# Mutating an antibody against a phage ABA sandwich domain

The surface this antibody covers is a stretch of β-strand with mostly bulky side chains, together with neighbouring loops and helices. It belongs to a phage ABA sandwich domain-containing protein, and the binder is an Fv, a pair of heavy and light variable domains.

Target: MTEQQIIKTLATEVMGWRWIYHVELDLWGWHSPDEFRKGWNPLENIADAWMIVEKFKNGDPILRAKFAVLLPVIIYEIEPKDICKAAMKVVAEHYGN

Starting Fv: VH: QVQLVQSGAEVKKPGSSVKVSCKASGGSISSQAISWVRQAPGQGLEWMGWILQKYGLKNYAQKFQGRVIITADESSNTAYMELNSLKSEDTAVYYCAKLEFEEYGGYVAMEPGLLDIWGQGTMVTVSS VL: DIVLTQTPLSLPVSLGDQASISCRSSQSLLDSNGETFLHWYLQKPGQSPKLLIYKVSNRFSGVPDRFSGSGSGTDFTLKISRVEAEDLGVYFCSQGDEDGTVTFGAGTKLELK

Co-folded model of the target and the binder:
Amino acid sequence: MTEQQIIKTLATEVMGWRWIYHVELDLWGWHSPDEFRKGWNPLENIADAWMIVEKFKNGDPILRAKFAVLLPVIIYEIEPKDICKAAMKVVAEHYGN
Amino acid sequence: QVQLVQSGAEVKKPGSSVKVSCKASGGSISSQAISWVRQAPGQGLEWMGWILQKYGLKNYAQKFQGRVIITADESSNTAYMELNSLKSEDTAVYYCAKLEFEEYGGYVAMEPGLLDIWGQGTMVTVSS
Amino acid sequence: DIVLTQTPLSLPVSLGDQASISCRSSQSLLDSNGETFLHWYLQKPGQSPKLLIYKVSNRFSGVPDRFSGSGSGTDFTLKISRVEAEDLGVYFCSQGDEDGTVTFGAGTKLELK
Repeated sequence: MTEQQIIKTLATEVMGWRWIYHVELDLWGWHSPDEFRKGWNPLENIADAWMIVEKFKNGDPILRAKFAVLLPVIIYEIEPKDICKAAMKVVAEHYGN
Repeated sequence: QVQLVQSGAEVKKPGSSVKVSCKASGGSISSQAISWVRQAPGQGLEWMGWILQKYGLKNYAQKFQGRVIITADESSNTAYMELNSLKSEDTAVYYCAKLEFEEYGGYVAMEPGLLDIWGQGTMVTVSS
Repeated sequence: DIVLTQTPLSLPVSLGDQASISCRSSQSLLDSNGETFLHWYLQKPGQSPKLLIYKVSNRFSGVPDRFSGSGSGTDFTLKISRVEAEDLGVYFCSQGDEDGTVTFGAGTKLELK
């Protein structure tokens, strides 16, 4: 998978966002019912990656547990790519079955 | 109800270009999302790209990026697909099809993969 | 990068038979909103493709009720309860992305024995 495909999968399958065209801004971005955002990159940006953590934290308890056990044990060693890798593994396991 | 009528069959030499037309009736071409799909003889379907002229939006399949140009002309109510640097492998029937989309609240969302109205197809033969 | 694998590639039948066509995706097509954008098209000999089934199981307007679609996740099936002569042709499954891109299966040719 390319980095773009990983970001797209995380945005759609984890965050529930749609890739949508904003008419007034004349650009594409990620849309949820209350927000529009561009330039989301959870592979490189810890704030963006932490949105994934918050989504699991506040979501389905089974998926939350599966996600949590895949993260590095040492908190200060958790990087954006670790979060994305864990989330991608949950996505593959949840939808692949 | 929109209908899509395509230009006639063409025979082309390798290295040349072809421009297939897709004329809309029953609605404005600029207000339709028009997708292009080709089918080589005895082969499956291959998506090439789409245009939604109302918003100046286009998307091309990576395989055709740099060789395909998709346009729409409101005055003739016609969409066009131009394929450059033709090879024998480009011999195919070329279809235009209407891609569904939604408009709401200052946003445009494409309907993933939903092609509900198809043109009759245009045979393009690339031979020496 | 989604690959759709159709089986069989050729399906010989007699008129009146039940037919079953499989489409398998390389990854789940279920989105976080519970939607699945898997569609089925029929291309009759000498014609353009026509939409049959959209979003797994919804029959498009004018499609007879002998056609049914089912499946979830990665595995999808199109069934014809009683094959008629007008049903002969090539069946394609497809999926799409939110940016309007489309992926097709290789097709299943429904033909007379």

Antibody residues carry H: or L: for their chain and are numbered sequentially along it, while target residues have no prefix. All structures and outcomes here are computed, and none is measured in a lab. Each variant is built on the current lead, the best design so far, and compared with it.

## L:D97N+L:D99S

Both CDR-L3 aspartates form salt bridges with K8, on a target helix. Swapping them for uncharged residues is predicted to be harmful, and the starting design remains the lead.

The variant cannot be placed reliably on the target. Lost charge pairing with K8 is a likely cause, though either aspartate could be the important one.

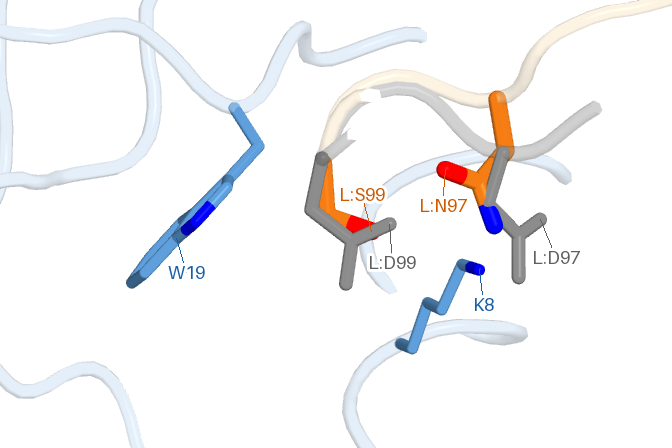
L:D97N and L:D99S near K8 and W19, with old side chains in gray, new ones in orange and target residues in blue. In every panel, a dashed line is a polar contact in that particular model; a bond that most other predictions lack is treated as absent in the text.

## H:Y55L+H:A109N

H:Y55 in CDR-H2 rests against Y21 and V23, while H:A109 in CDR-H3 touches I20. This variant is a poorer predicted binder and is dropped.

Its binding mode is uncertain. Leucine may be a poor substitute for a flat ring, or asparagine may be too polar so close to I20.

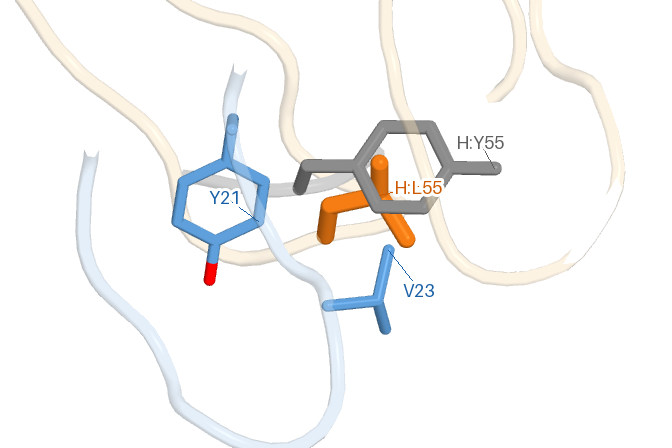
H:Y55L beside Y21 and V23.

## L:D31H+L:S32A

In CDR-L1, L:D31 grazes E13, and L:S32 hydrogen-bonds to the backbone of T12 and G16. The pair is predicted to be beneficial and becomes the current lead.

L:H31 settles against T12. L:A32 makes a backbone-to-backbone hydrogen bond with T12 and contacts E13 and V14. In CDR-L3, L:E98 gains contact with T12, a salt bridge to R18 and a hydrogen bond to the W19 backbone. Removing a negative charge near E13 may let the light chain sit closer.

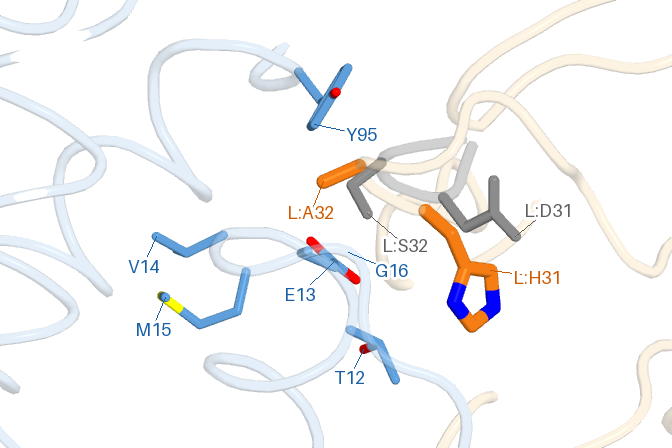
L:D31H and L:S32A with T12, E13, V14 and G16.

## H:Y107L+L:Q27Y

H:Y107 in CDR-H3 nestles among I20, H22, H31 and F36, whereas L:Q27 in CDR-L1 only brushes M1. The predicted effect is neutral, so the lead stands.

Leucine reaches the same target residues, suggesting that nonpolar bulk can do much of the tyrosine's job. L:Y27 merely skims N97, and L:A32 loses touch with V14.

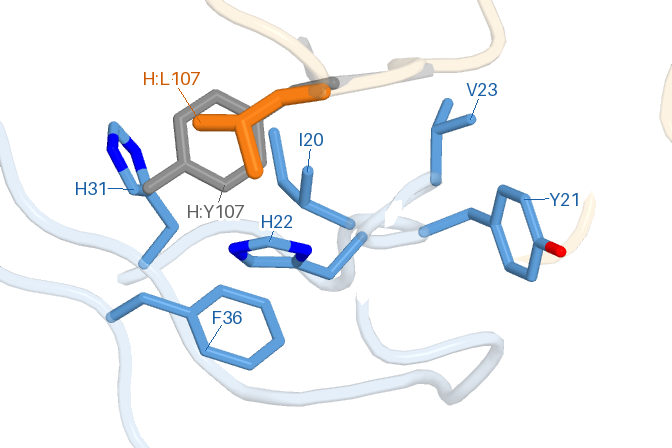
H:Y107L among I20, H22, H31 and F36.

## H:Y55F+L:E98D

H:Y55 lies against Y21 and V23. L:E98 touches T12, R18 and W19, pairing with the R18 charge and hydrogen-bonding to the W19 backbone. These conservative mutations give a better predicted binder, which takes over as lead.

H:F55 keeps only V23, and L:D98 gives up T12 while retaining both polar interactions. The contacts alone do not explain the gain. A shorter, less flexible acid may hold the same bonds at lower cost, but the phenylalanine could also contribute.

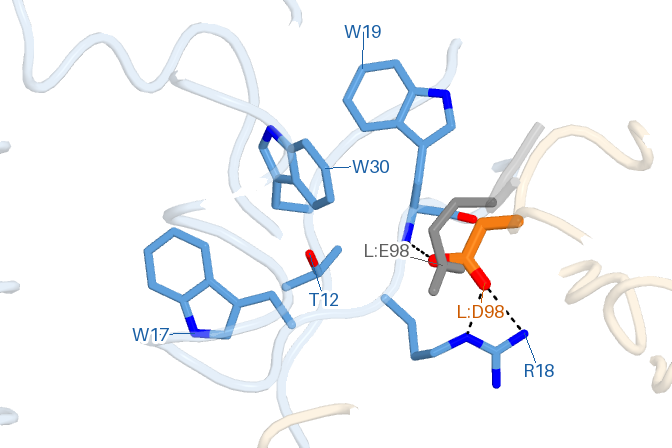
L:E98D with T12, R18 and W19.

## H:G106L+L:N33Y

H:G106 in CDR-H3 bonds backbone to backbone with V23, and L:N33 in CDR-L1 lightly touches G16 and R18. Enlarging both is predicted to be deleterious, and neither is kept.

H:L106 preserves the backbone bond and adds H22 and E24. L:Y33 reaches R18, S32 and P33 and hydrogen-bonds to the target's H31. However, L:A32 trades its T12 bond and E13 contact for W17 and R18. The added bulk may push CDR-L1 out of position.

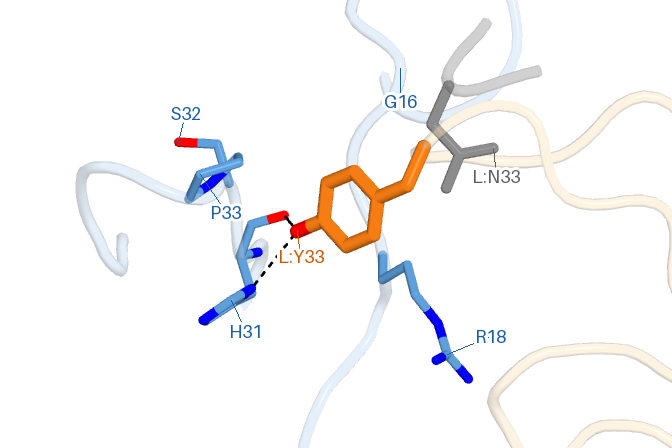
L:N33Y with G16, R18, H31, S32 and P33 of the target.

## H:Y107L+L:D98L

H:Y107 occupies the patch around I20 and F36, and L:D98 holds R18 and the W19 backbone. With leucine at both positions, the variant is a far poorer predicted binder and is discarded.

H:L107 no longer reaches F36. L:L98 touches T12 and R18 but can make neither the salt bridge nor the hydrogen bond. Since H:Y107L was tolerated in an earlier pairing, the missing acid is the likelier cause.

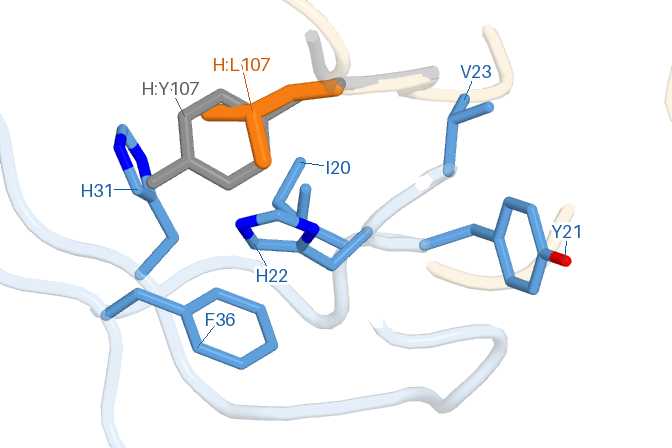
H:Y107L with I20, H22, H31 and F36.

## L:S28V+L:D98N

L:S28 in CDR-L1 leans on Y95, while L:D98 bridges R18 and W19. The combination is predicted to be harmful, leaving the lead unchanged.

Valine keeps the Y95 contact, but L:N98 retains only a touch on W19. R18 pairs with H:E102 and H:E111 instead, and CDR-L1 loses contacts with T12 and E13. Asparagine is about the size of aspartate, so charge seems to matter here, although the valine may share the blame.

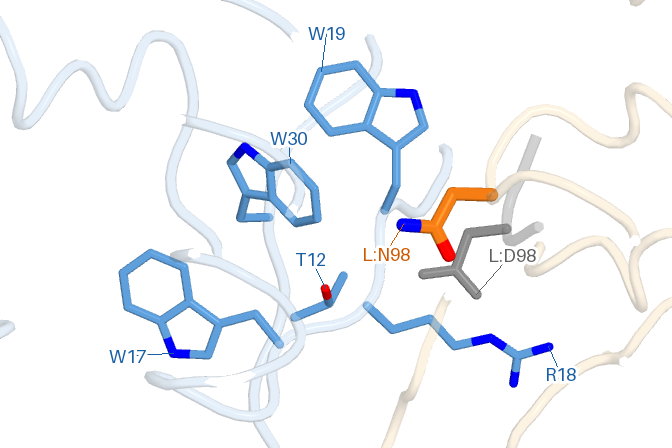
L:D98N with R18 and W19.

## L:A32S+L:D98N

L:A32 bonds to the T12 backbone and touches E13 and V14, and L:D98 pairs with R18. Restoring the serine while neutralizing the acid is predicted to be strongly deleterious, and the lead holds.

No dependable complex emerges. Disturbing CDR-L1 and CDR-L3 together may leave the light chain with too little to hold it in place.

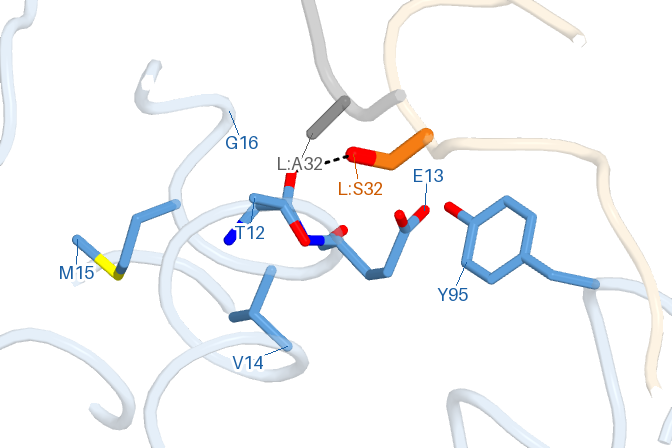
L:A32S beside T12, E13 and V14.

## L:S28G+L:H31N

L:S28 contacts Y95. L:H31 lies against T12, G16 and W17 and hydrogen-bonds to the W17 backbone. The result is a poorer predicted binder, so both mutations are set aside.

Glycine loses Y95, asparagine only grazes T12, and L:A32 loses its T12 bond and E13 contact. The histidine ring may fill this spot better than an amide, and glycine may loosen the loop.

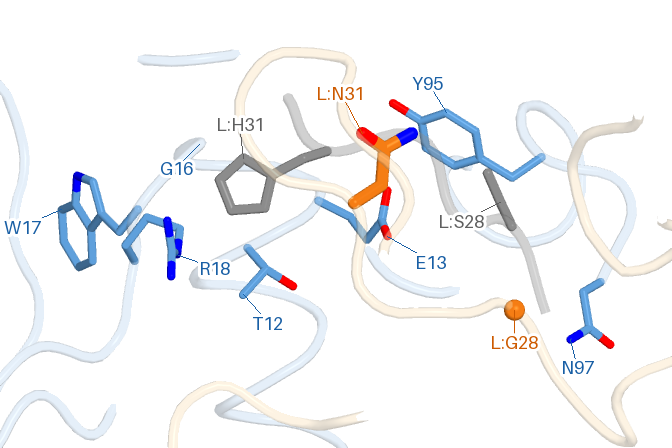
L:S28G and L:H31N with T12, G16, W17 and Y95.

## H:M110E+L:D98M

H:M110 in CDR-H3 hydrogen-bonds to R18 through its own backbone, and L:D98 forms a salt bridge with the same arginine. Exchanging methionine and acid between the chains is predicted to be very harmful, and the variant is rejected.

With no trustworthy placement, its contacts are unknown. An acid elsewhere near R18 apparently cannot stand in for L:D98, though losing the heavy-chain methionine could also hurt.

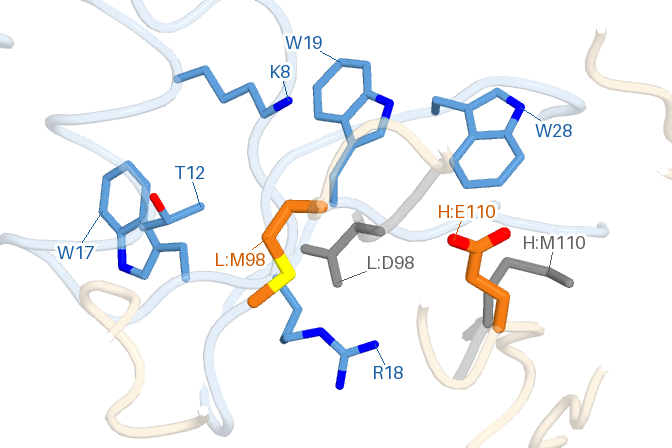
H:M110E and L:D98M near R18 and W19, with the variant laid onto the earlier design's pose.

## H:L57Y+L:D98L

H:L57 in CDR-H2 sits against Y21 and W28, while L:D98 engages R18 and W19. Together the mutations make a much poorer predicted binder, and the lead stays.

The modelled complex is again unreliable. Losing the acid could account for that, so this variant says little about tyrosine at H:57.

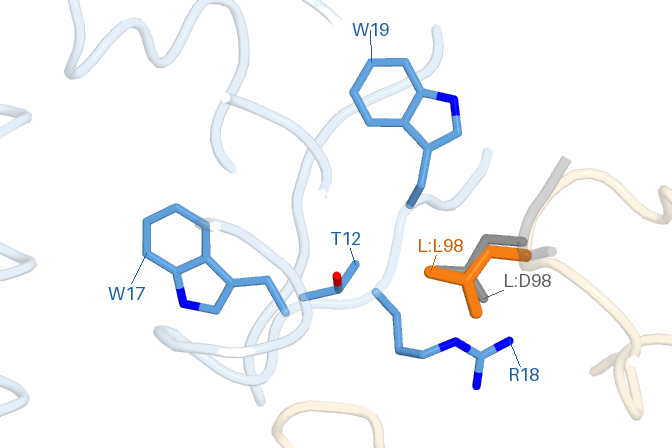
L:D98L near R18 and W19, with the variant overlaid on the earlier design's pose.

## L:S28G+L:N33G

L:S28 rests on Y95, and L:N33 has only faint contact with G16 and R18. The two glycines are predicted to be deleterious and are not carried forward.

L:G28 loses Y95, and L:G33 makes no lasting contact. The residues between them suffer too: L:H31 leaves T12, and L:A32 shifts from T12 and E13 toward W17 and R18. Extra flexibility probably unsettles the loop.

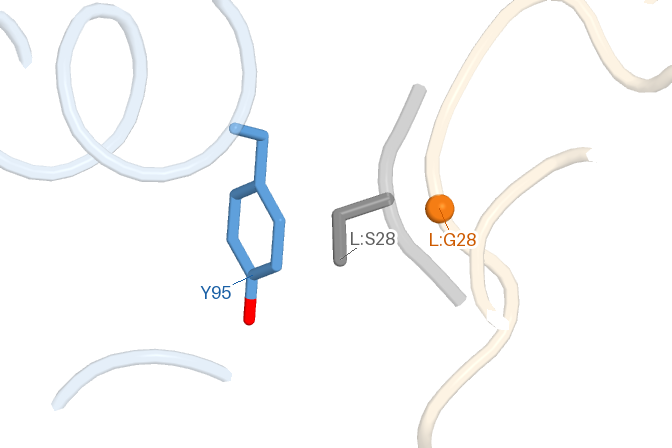
L:S28G beside Y95.

## H:A109Q+L:Q27Y

H:A109 touches I20, whereas L:Q27 has no consistent contact in the current lead. This pair is predicted to be helpful and becomes the new lead.

Glutamine keeps I20 and extends to R18, which also gains a salt bridge with L:E35 and contact with L:F37. H:Y104 moves from the target's H31 to I20. L:Y27 stays clear of the target, so a better-enclosed R18 is the plausible explanation, though neither mutation is tested alone.

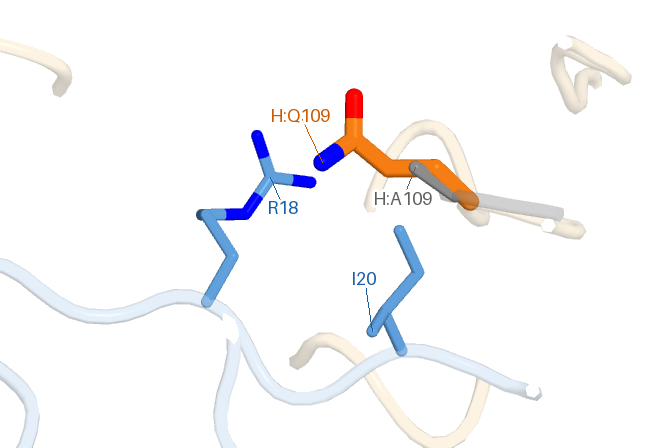
H:A109Q with R18 and I20.

## H:Y107L+L:D98L

In the updated lead, H:Y107 still contacts I20, H22, H31 and F36, and L:D98 still binds R18 and W19. The double leucine is predicted to be highly deleterious here too and is not adopted.

The F36 contact, the salt bridge from L:98 and the W19 hydrogen bond all disappear. The lead's additional R18 partners do not appear to compensate.

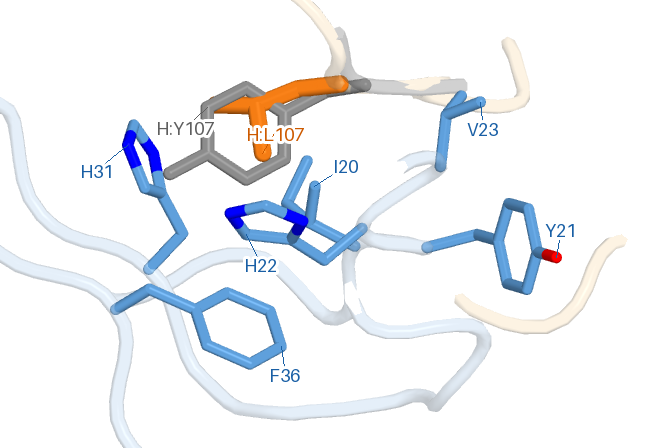
H:Y107L next to I20, H22, H31 and F36.

## What this target wants from a binder

The best design carries H:Y55F+H:A109Q+L:Q27Y+L:D31H+L:S32A+L:E98D. It is a far better predicted binder than the start, although confidence in its modelled interface is only moderate.

Final Fv: VH: QVQLVQSGAEVKKPGSSVKVSCKASGGSISSQAISWVRQAPGQGLEWMGWILQKFGLKNYAQKFQGRVIITADESSNTAYMELNSLKSEDTAVYYCAKLEFEEYGGYVQMEPGLLDIWGQGTMVTVSS VL: DIVLTQTPLSLPVSLGDQASISCRSSYSLLHANGETFLHWYLQKPGQSPKLLIYKVSNRFSGVPDRFSGSGSGTDFTLKISRVEAEDLGVYFCSQGDDDGTVTFGAGTKLELK

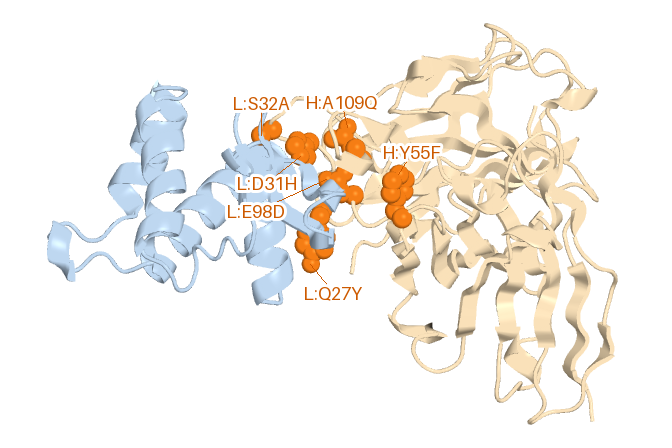
The final complex, with the target in pale blue, the binder in pale orange and side chains that differ from the start as orange spheres.

Above all, the predictions favor an acid at L:98, where aspartate pairs with R18 and hydrogen-bonds to the W19 backbone. Every variant with an uncharged residue there is a poorer predicted binder, though each carries a second mutation. R18 is further surrounded by H:Q109, L:E35 and L:F37. Acids near K8 also appear useful, with L:D97 making that salt bridge in the final model.

On the heavy chain, the models favor backbone pairing of H:G106 and H:V108 with V23 and Y21. They also favor bulky, largely nonpolar side chains: tyrosine or possibly leucine at H:107 by I20 and F36, phenylalanine at H:55 by V23, and leucine at H:57 by Y21 and W28.

In CDR-L1, they favor histidine at L:31, alanine at L:32 bonded to the T12 backbone, and serine at L:28 against Y95. They weigh against neutralizing the CDR-L3 acids, putting glycines into CDR-L1, and adding bulk that gains contacts while displacing that loop from T12.